Student: Which surface of the target does the binder cover? The target is a bacterial DUF5329 domain-containing protein: MLMILSFHTSCFAGTTEEIASLLLFVEQSGCTFIRNGKHYDAPEARKHIAKKYNYFKDRIHTAEEFIHYSATKSTMSGQPYRVVCNGEGMTSSDWLLAELDKVRTTILEEDHETPDNNTDD

The binder is a nanobody, starting from this sequence: QVQLVESGGGLVQAGGSLRLSCAASGSDGPPIVMGWYRQAPGKQRELVAAIDFDGNTEYADSVKGRFTISRDNAKNTVYLQMNSLKPGDTAVYYCNLRTEDLRGTPDYWGQGTQVTVSS

Structure prediction before any mutation:
Amino acid sequence: MLMILSFHTSCFAGTTEEIASLLLFVEQSGCTFIRNGKHYDAPEARKHIAKKYNYFKDRIHTAEEFIHYSATKSTMSGQPYRVVCNGEGMTSSDWLLAELDKVRTTILEEDHETPDNNTDD
Amino acid sequence: QVQLVESGGGLVQAGGSLRLSCAASGSDGPPIVMGWYRQAPGKQRELVAAIDFDGNTEYADSVKGRFTISRDNAKNTVYLQMNSLKPGDTAVYYCNLRTEDLRGTPDYWGQGTQVTVSS
């Protein structure tokens, strides 16, 4: 493979940009979020997810790990977090993984420059 | 590697109070859940109280309203304030710490501290 191909290829978004996109997606979703049977609006959910992200930052090196540690389940009970959008519910994990896939697909279609990867410790 | 240092147990008369503390060190990542379990002679170890990093709590029904768990994240320390103690609270109290990775949650346990409530 020639190195010429490297600087003409599309680049993937860095982990920091993917996580930022997911947090924005949560905040702007207008969905209802359910943790341990209690209901929260989207800004409250975003705040909670961001707090878990900051707490687990040293363990989070990918967007998938961000979803796992920050948005998947109660650390106390192990109950999956759920989201309800337009009357339809699913796990928070599945919802965010689907959005992550869209983020990655959109970046490939839009060209071209990768944001700086966030490489936490 | 993980070390849990418990303190605060002892003998107290019914109606009295004790405060347990447990400091955690040496974990590979930040503690996710810290808590207290107890085991009375001849009984299974049972959850007393747990607290996550965000301050969410869980209590056994038998201690609700009497015990309060709290946490100092800067010190990785958990506290159990035990009020209105009853003889039935007599047990060895164990500190528990959980961390989480993608494959599961390892548990770590303290050595236990005796709490004895005399009538």

Tutor: The site is mostly helical, with the target's K51, K52, Y55, F56, D58, R59, E65, H68 and Y69 in helices and its T75 and M76 in a loop. The starting nanobody has no reliably predicted placement on the target. All structures here are computed, and every outcome is a judgment of those modelled interfaces, with nothing measured. Numbering runs sequentially along each chain, without an antibody scheme.

Student: The first round makes the replacement V33H in the binder's CDR1. With the pose uncertain, the valine has no known partners. What happens?

Tutor: Predicted affinity is about the same. The histidine version is just as hard to place, so the starting design remains the running best.

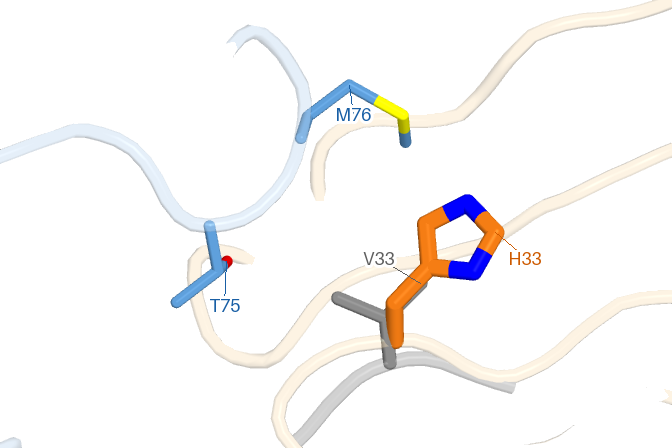
V33H beside the target's T75 and M76, with the old side chain gray, the new one orange and target residues blue. The close-ups each come from a single predicted structure, whose polar contacts are dashed; a bond that most other predictions lack is treated as absent in the text.

Student: What about T99P in CDR3, where the threonine's contacts are also unknown?

Tutor: It ranks lower and is dropped. The pose stays uncertain, so contacts cannot explain this, though proline may restrict the loop's backbone unfavorably.

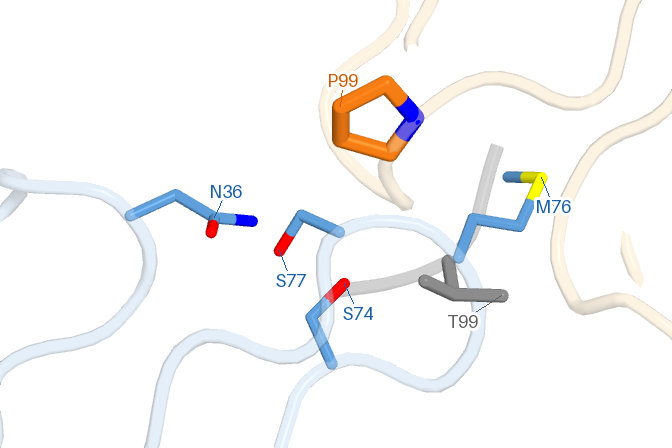
T99P with the target's N36, S74, M76 and S77, the old binder laid onto the new pose.

Student: Next door is R98H, replacing an arginine with no established partner.

Tutor: The ranking hardly moves, and arginine stays. Without a dependable pose for either version, the tie says little about what this position needs.

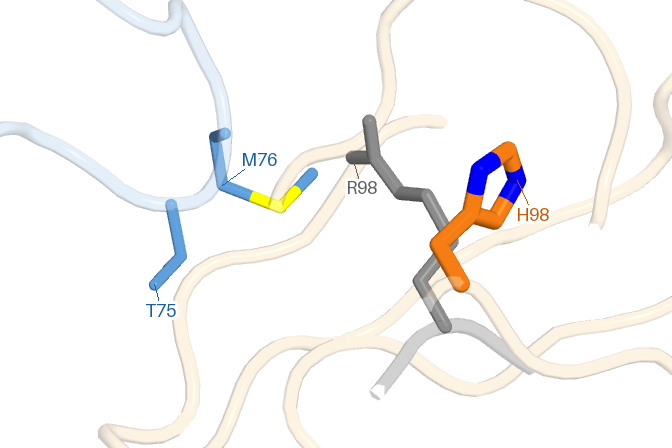
R98H near the target's T75 and M76.

Student: In CDR2, F53R exchanges a ring of unknown contacts for a positive charge. How does it fare?

Tutor: It is expected to reduce affinity, so phenylalanine stays. The model still cannot settle where the binder sits, which leaves the cause open.

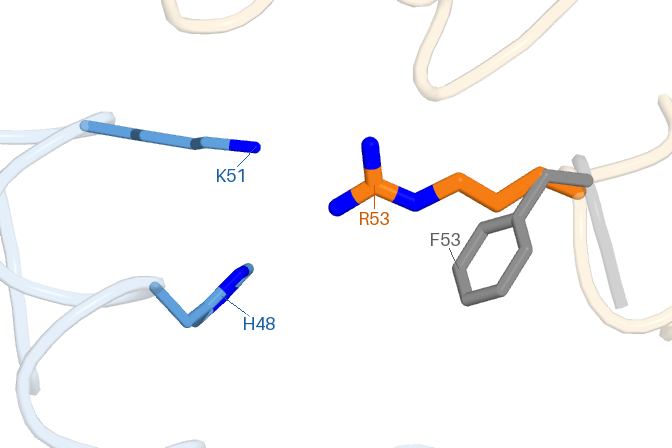
F53R with the target's H48 and K51, the old binder laid onto the new pose.

Student: And the opposite charge, F53D, in place of that same phenylalanine?

Tutor: That ranks lower too and is discarded, again without a trustworthy pose. Since both signs lose, the position may dislike charge in general.

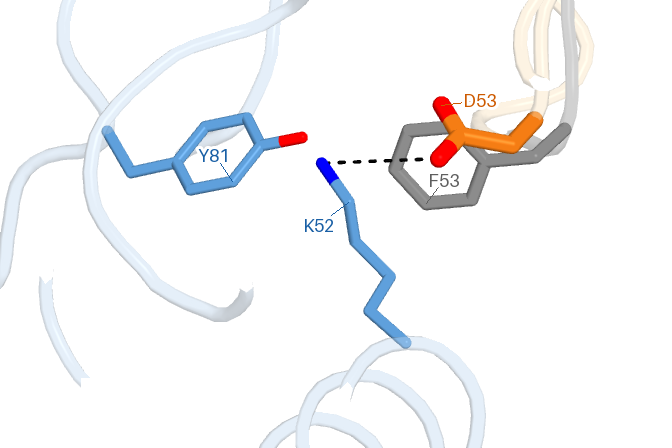
F53D with the target's K52 and Y81, the old binder laid onto the new pose.

Student: F53T puts a small, uncharged side chain there instead.

Tutor: Predicted affinity is essentially unchanged, and the running best stands. This fits the idea that charge is the trouble, but a tie between two unplaced binders is weak evidence.

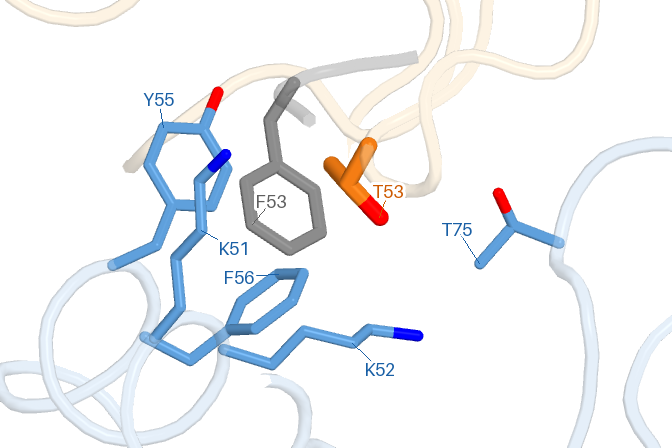
F53T among the target's K51, K52, Y55, F56 and T75.

Student: A50G removes a methyl group in CDR2, from an alanine with no assigned contacts. Does it matter?

Tutor: It ranks about level with the start and is not kept. The placement remains too uncertain to interpret.

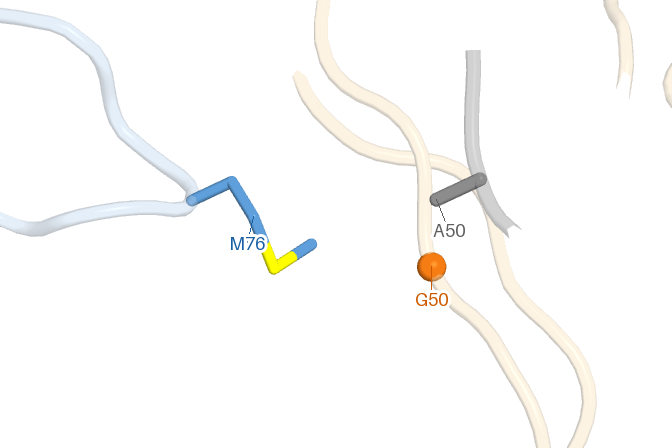
A50G near the target's M76.

Student: P106Q changes a CDR3 proline, likewise without known partners. What is the result?

Tutor: Predicted affinity is far higher, and this becomes the running best. The binder now has a credible pose, yet its Q106 makes no consistent contact with the target, so the effect is probably indirect. Proline constrains the backbone, and removing it may let CDR3 take a shape that fits the site.

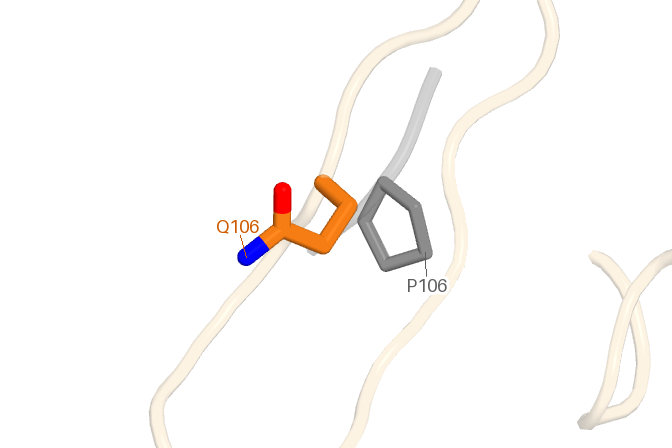
P106Q, with no target residue close enough to be drawn.

Student: In that pose, the binder's F53 lies against the target's K51, K52, Y55 and T75. What does F53Y do?

Tutor: The two rank about equally, so phenylalanine is retained. Tyrosine keeps the contacts with the target's K52, Y55 and T75, though not K51. The shared ring seems to do the work, with no evident benefit from the hydroxyl.

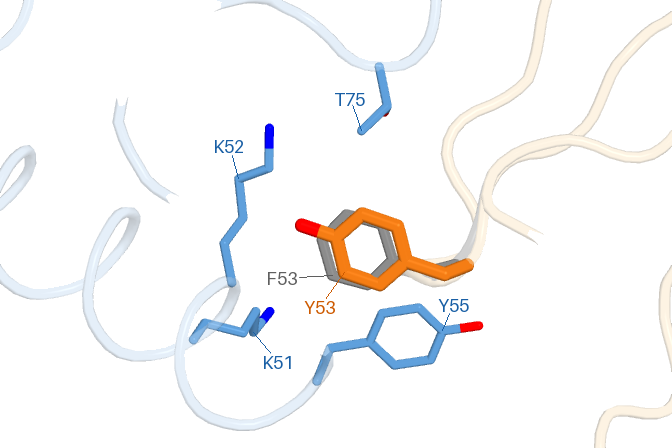
F53Y with the target's K51, K52, Y55 and T75.

Student: The binder's I32 in CDR1 rests on the target's F56 and T75. How about I32R?

Tutor: It ranks far lower and is rejected. The pose becomes unreliable again. A long, charged side chain probably suits this small nonpolar patch poorly, especially with target lysines nearby.

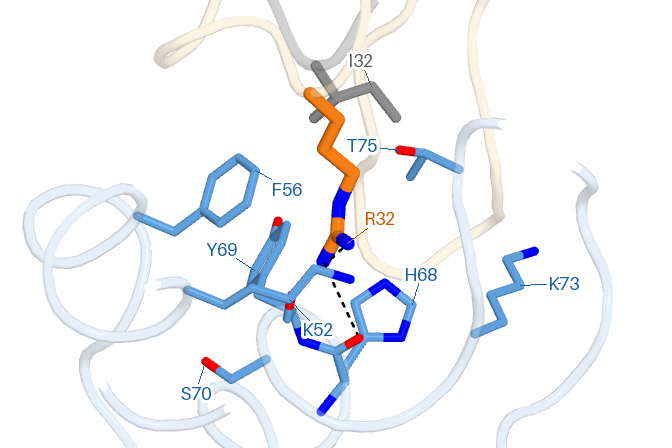
I32R amid the target's K52, F56, H68, Y69, S70, K73 and T75.

Student: The binder's V33 touches the target's T75 and M76. V33F keeps it hydrophobic while making it larger.

Tutor: That is expected to reduce affinity sharply, so valine stays. The binder can no longer be placed with confidence, perhaps because there is too little room for a ring against the target's loop. Histidine's earlier tie does not contradict this, since there was then no settled pose to spoil.

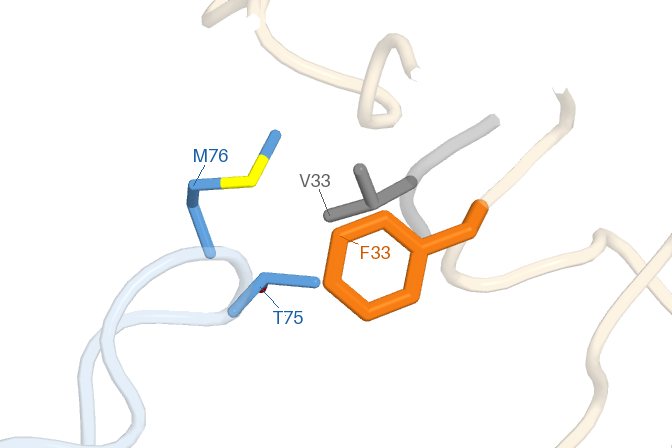
V33F beside the target's T75 and M76.

Student: G104Q adds a side chain in CDR3, where the glycine has no lasting contact with the target. What follows?

Tutor: Predicted affinity is lower, and glycine is kept. The glutamine finds no steady partner either, although elsewhere the binder's D54 gains a hydrogen bond to the target's H48. The contacts do not account for the decline; the loop may need glycine's flexibility.

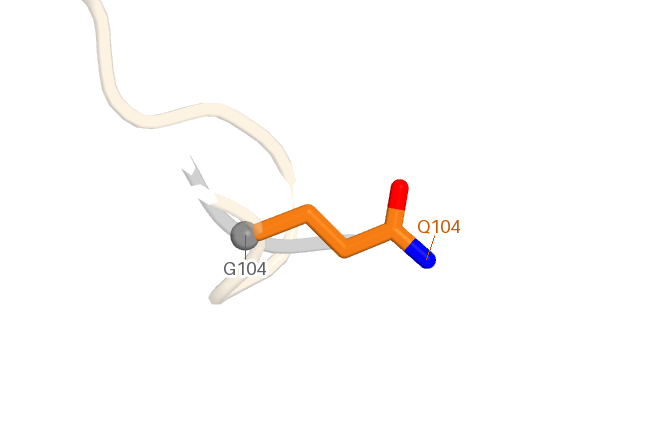
G104Q, the old binder laid onto the new pose, with no target residue close enough to be drawn.

Student: The binder's E100 in CDR3 hydrogen-bonds to the target's H68, leans on Y69 and forms a salt bridge with K73. What if E100D shortens it?

Tutor: The design ranks lower and is set aside. Aspartate only grazes the target's R59, H68, Y69 and K73. It has the same charge but one less methylene, so it probably lacks the reach to engage this surface.

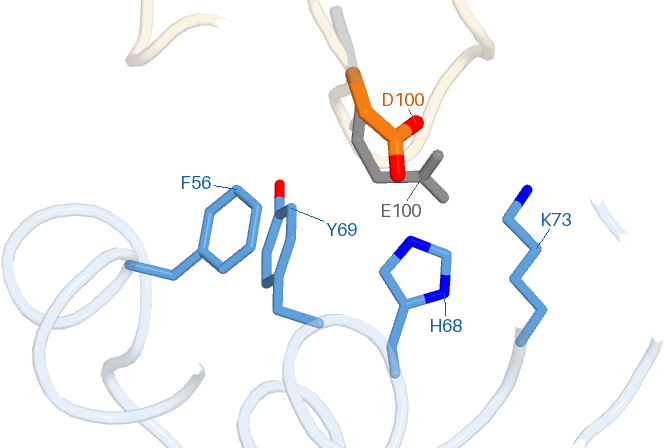
E100D with the target's F56, H68, Y69 and K73.

Student: E100L replaces that same glutamate, with its hydrogen bond and salt bridge, by a nonpolar residue.

Tutor: This is expected to enhance affinity, and it joins P106Q in the running best. Leucine nestles against the target's F56 and Y69. The glutamate's polar links disappear, as does a hydrogen bond from the binder's R71 to the target's Y55. Covering two aromatic rings apparently outweighs those losses, since exposed polar pairs must compete with water.

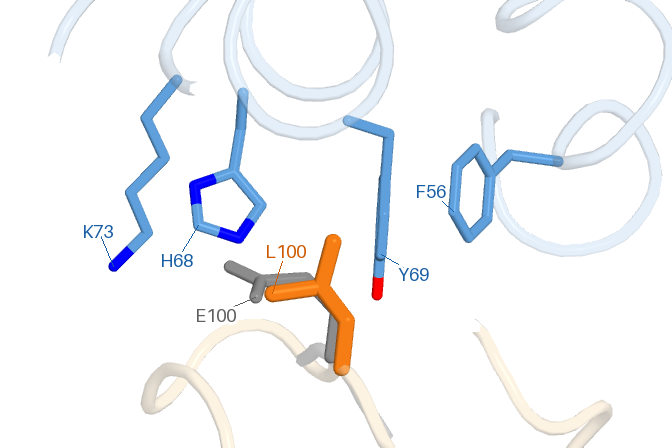
E100L with the target's F56, H68, Y69 and K73.

Student: What happens when L100G removes the side chain now lying on the target's F56 and Y69?

Tutor: Predicted affinity is much lower, so leucine remains. The glycine version has no dependable pose. Taken together, these variants suggest that the position needs enough length to reach the rings, preferably with a nonpolar end.

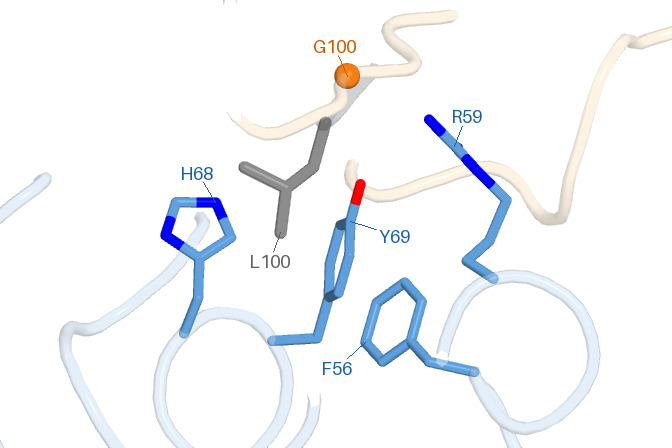
L100G near the target's F56, R59, H68 and Y69.

Student: In the running best, the binder's F53 contacts the target's K52, Y55 and T75. What does F53G do?

Tutor: It ranks far lower and is not carried forward. Glycine merely brushes the target's Y55. In this pose the ring probably supplies important packing, which tyrosine can also provide. Threonine's tie comes from a design with no settled pose, so it cannot show that a small residue would do here.

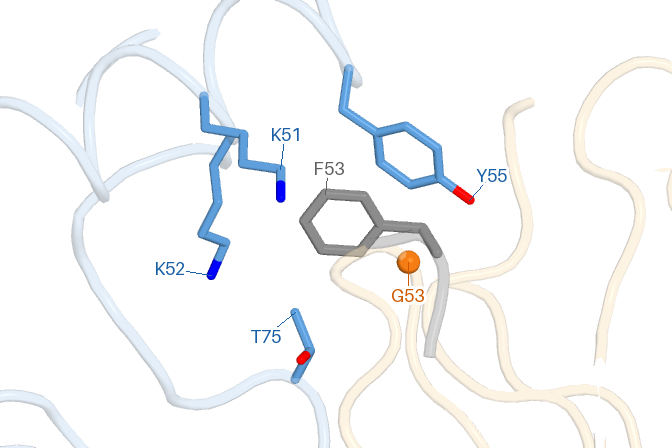
F53G with the target's K51, K52, Y55 and T75.

Student: The binder's I51 in CDR2 only skims the target's M76. What about I51L?

Tutor: There is no appreciable change in predicted affinity, and isoleucine stays. Leucine makes the same marginal contact, so the target likely has little chance to distinguish the two isomers.

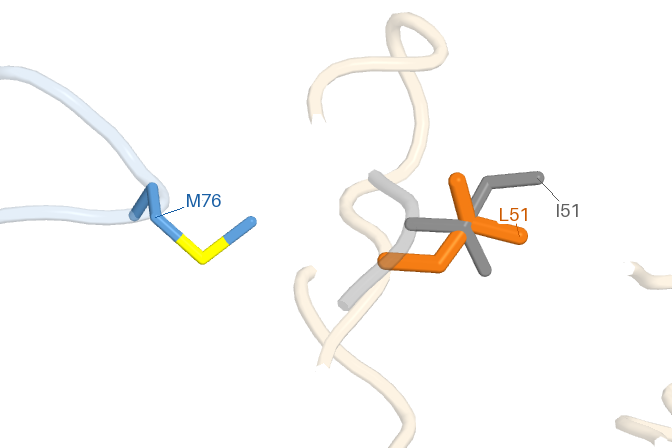
I51L near the target's M76.

Student: The binder's P30 in CDR1 sits against the target's Y55 and R59. How does P30K compare?

Tutor: It ranks higher and enters the running best. Lysine keeps both contacts, adds the target's F56, hydrogen-bonds to the backbone of Y55 and forms a salt bridge with D58. It probably suits this spot because its hydrocarbon stem can lie along the rings while its charged tip reaches the acid.

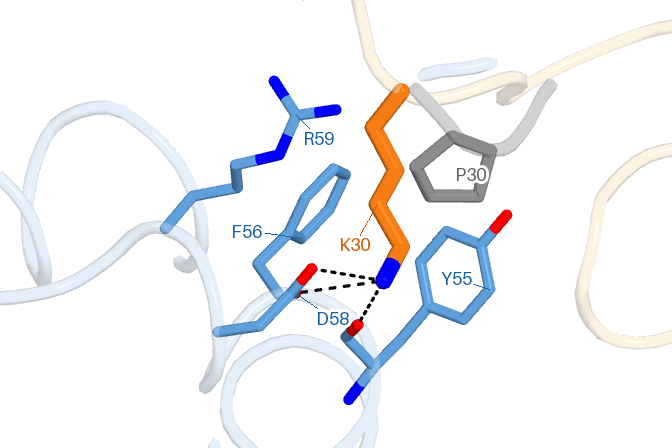
P30K with the target's Y55, F56, D58 and R59.

Student: And K30H, replacing the lysine that has that packing, backbone hydrogen bond and salt bridge?

Tutor: Predicted affinity is lower, so lysine is retained. Histidine still lies against the target's Y55, F56 and R59, and it hydrogen-bonds to R59, but the links to D58 and the Y55 backbone are gone. Being shorter and mostly neutral, it seems unable to replace lysine's charged tip.

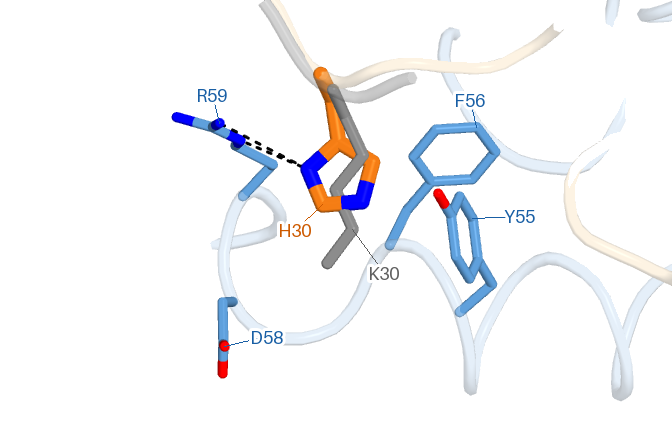
K30H with the target's Y55, F56, D58 and R59.

Student: Which design is best overall?

Tutor: The one carrying P30K, E100L and P106Q. It ranks far higher than the start, and its interface is predicted with confidence. Its sequence is: QVQLVESGGGLVQAGGSLRLSCAASGSDGKPIVMGWYRQAPGKQRELVAAIDFDGNTEYADSVKGRFTISRDNAKNTVYLQMNSLKPGDTAVYYCNLRTLDLRGTQDYWGQGTQVTVSS

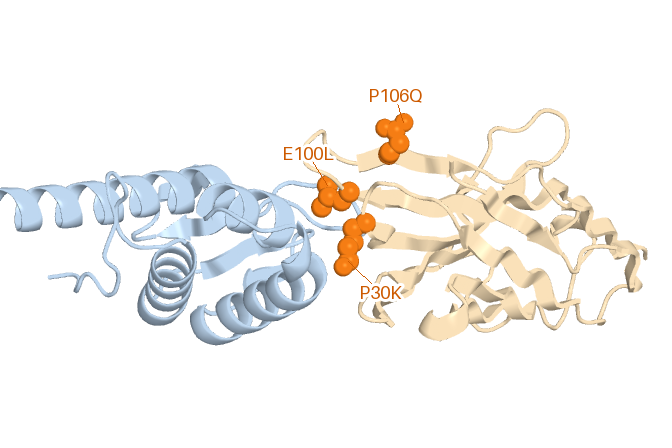
The whole final complex, with the target pale blue, the binder pale orange and side chains that differ from the start as orange spheres.

Student: So what does this target want from a binder?

Tutor: The predictions favor nonpolar cover for the target's Y55, F56 and Y69 and its T75 and M76 loop. On the binder, that means an aromatic ring at 53, a leucine-sized hydrophobic residue at 100, and compact aliphatic side chains like I32 and V33. At 30 they favor a long, positive side chain that reaches the target's D58. In CDR3 they prefer glycine at 104 and glutamine over proline at 106, probably for the loop's shape.

Other modelled contacts support these, though their individual worth is not established. The binder's D54 forms a salt bridge with the target's K51, and its D52, E58 and R98 meet the target's M76. Backbone hydrogen bonds run from the binder's D28, P31, D101 and L102 to the target's R59, Y55, H68 and Y69, respectively.

The predictions argue against arginine at binder position 32, a bulky ring at 33, charge or glycine at 53, proline at 99, a short acid or glycine at 100, and giving up lysine for histidine at 30.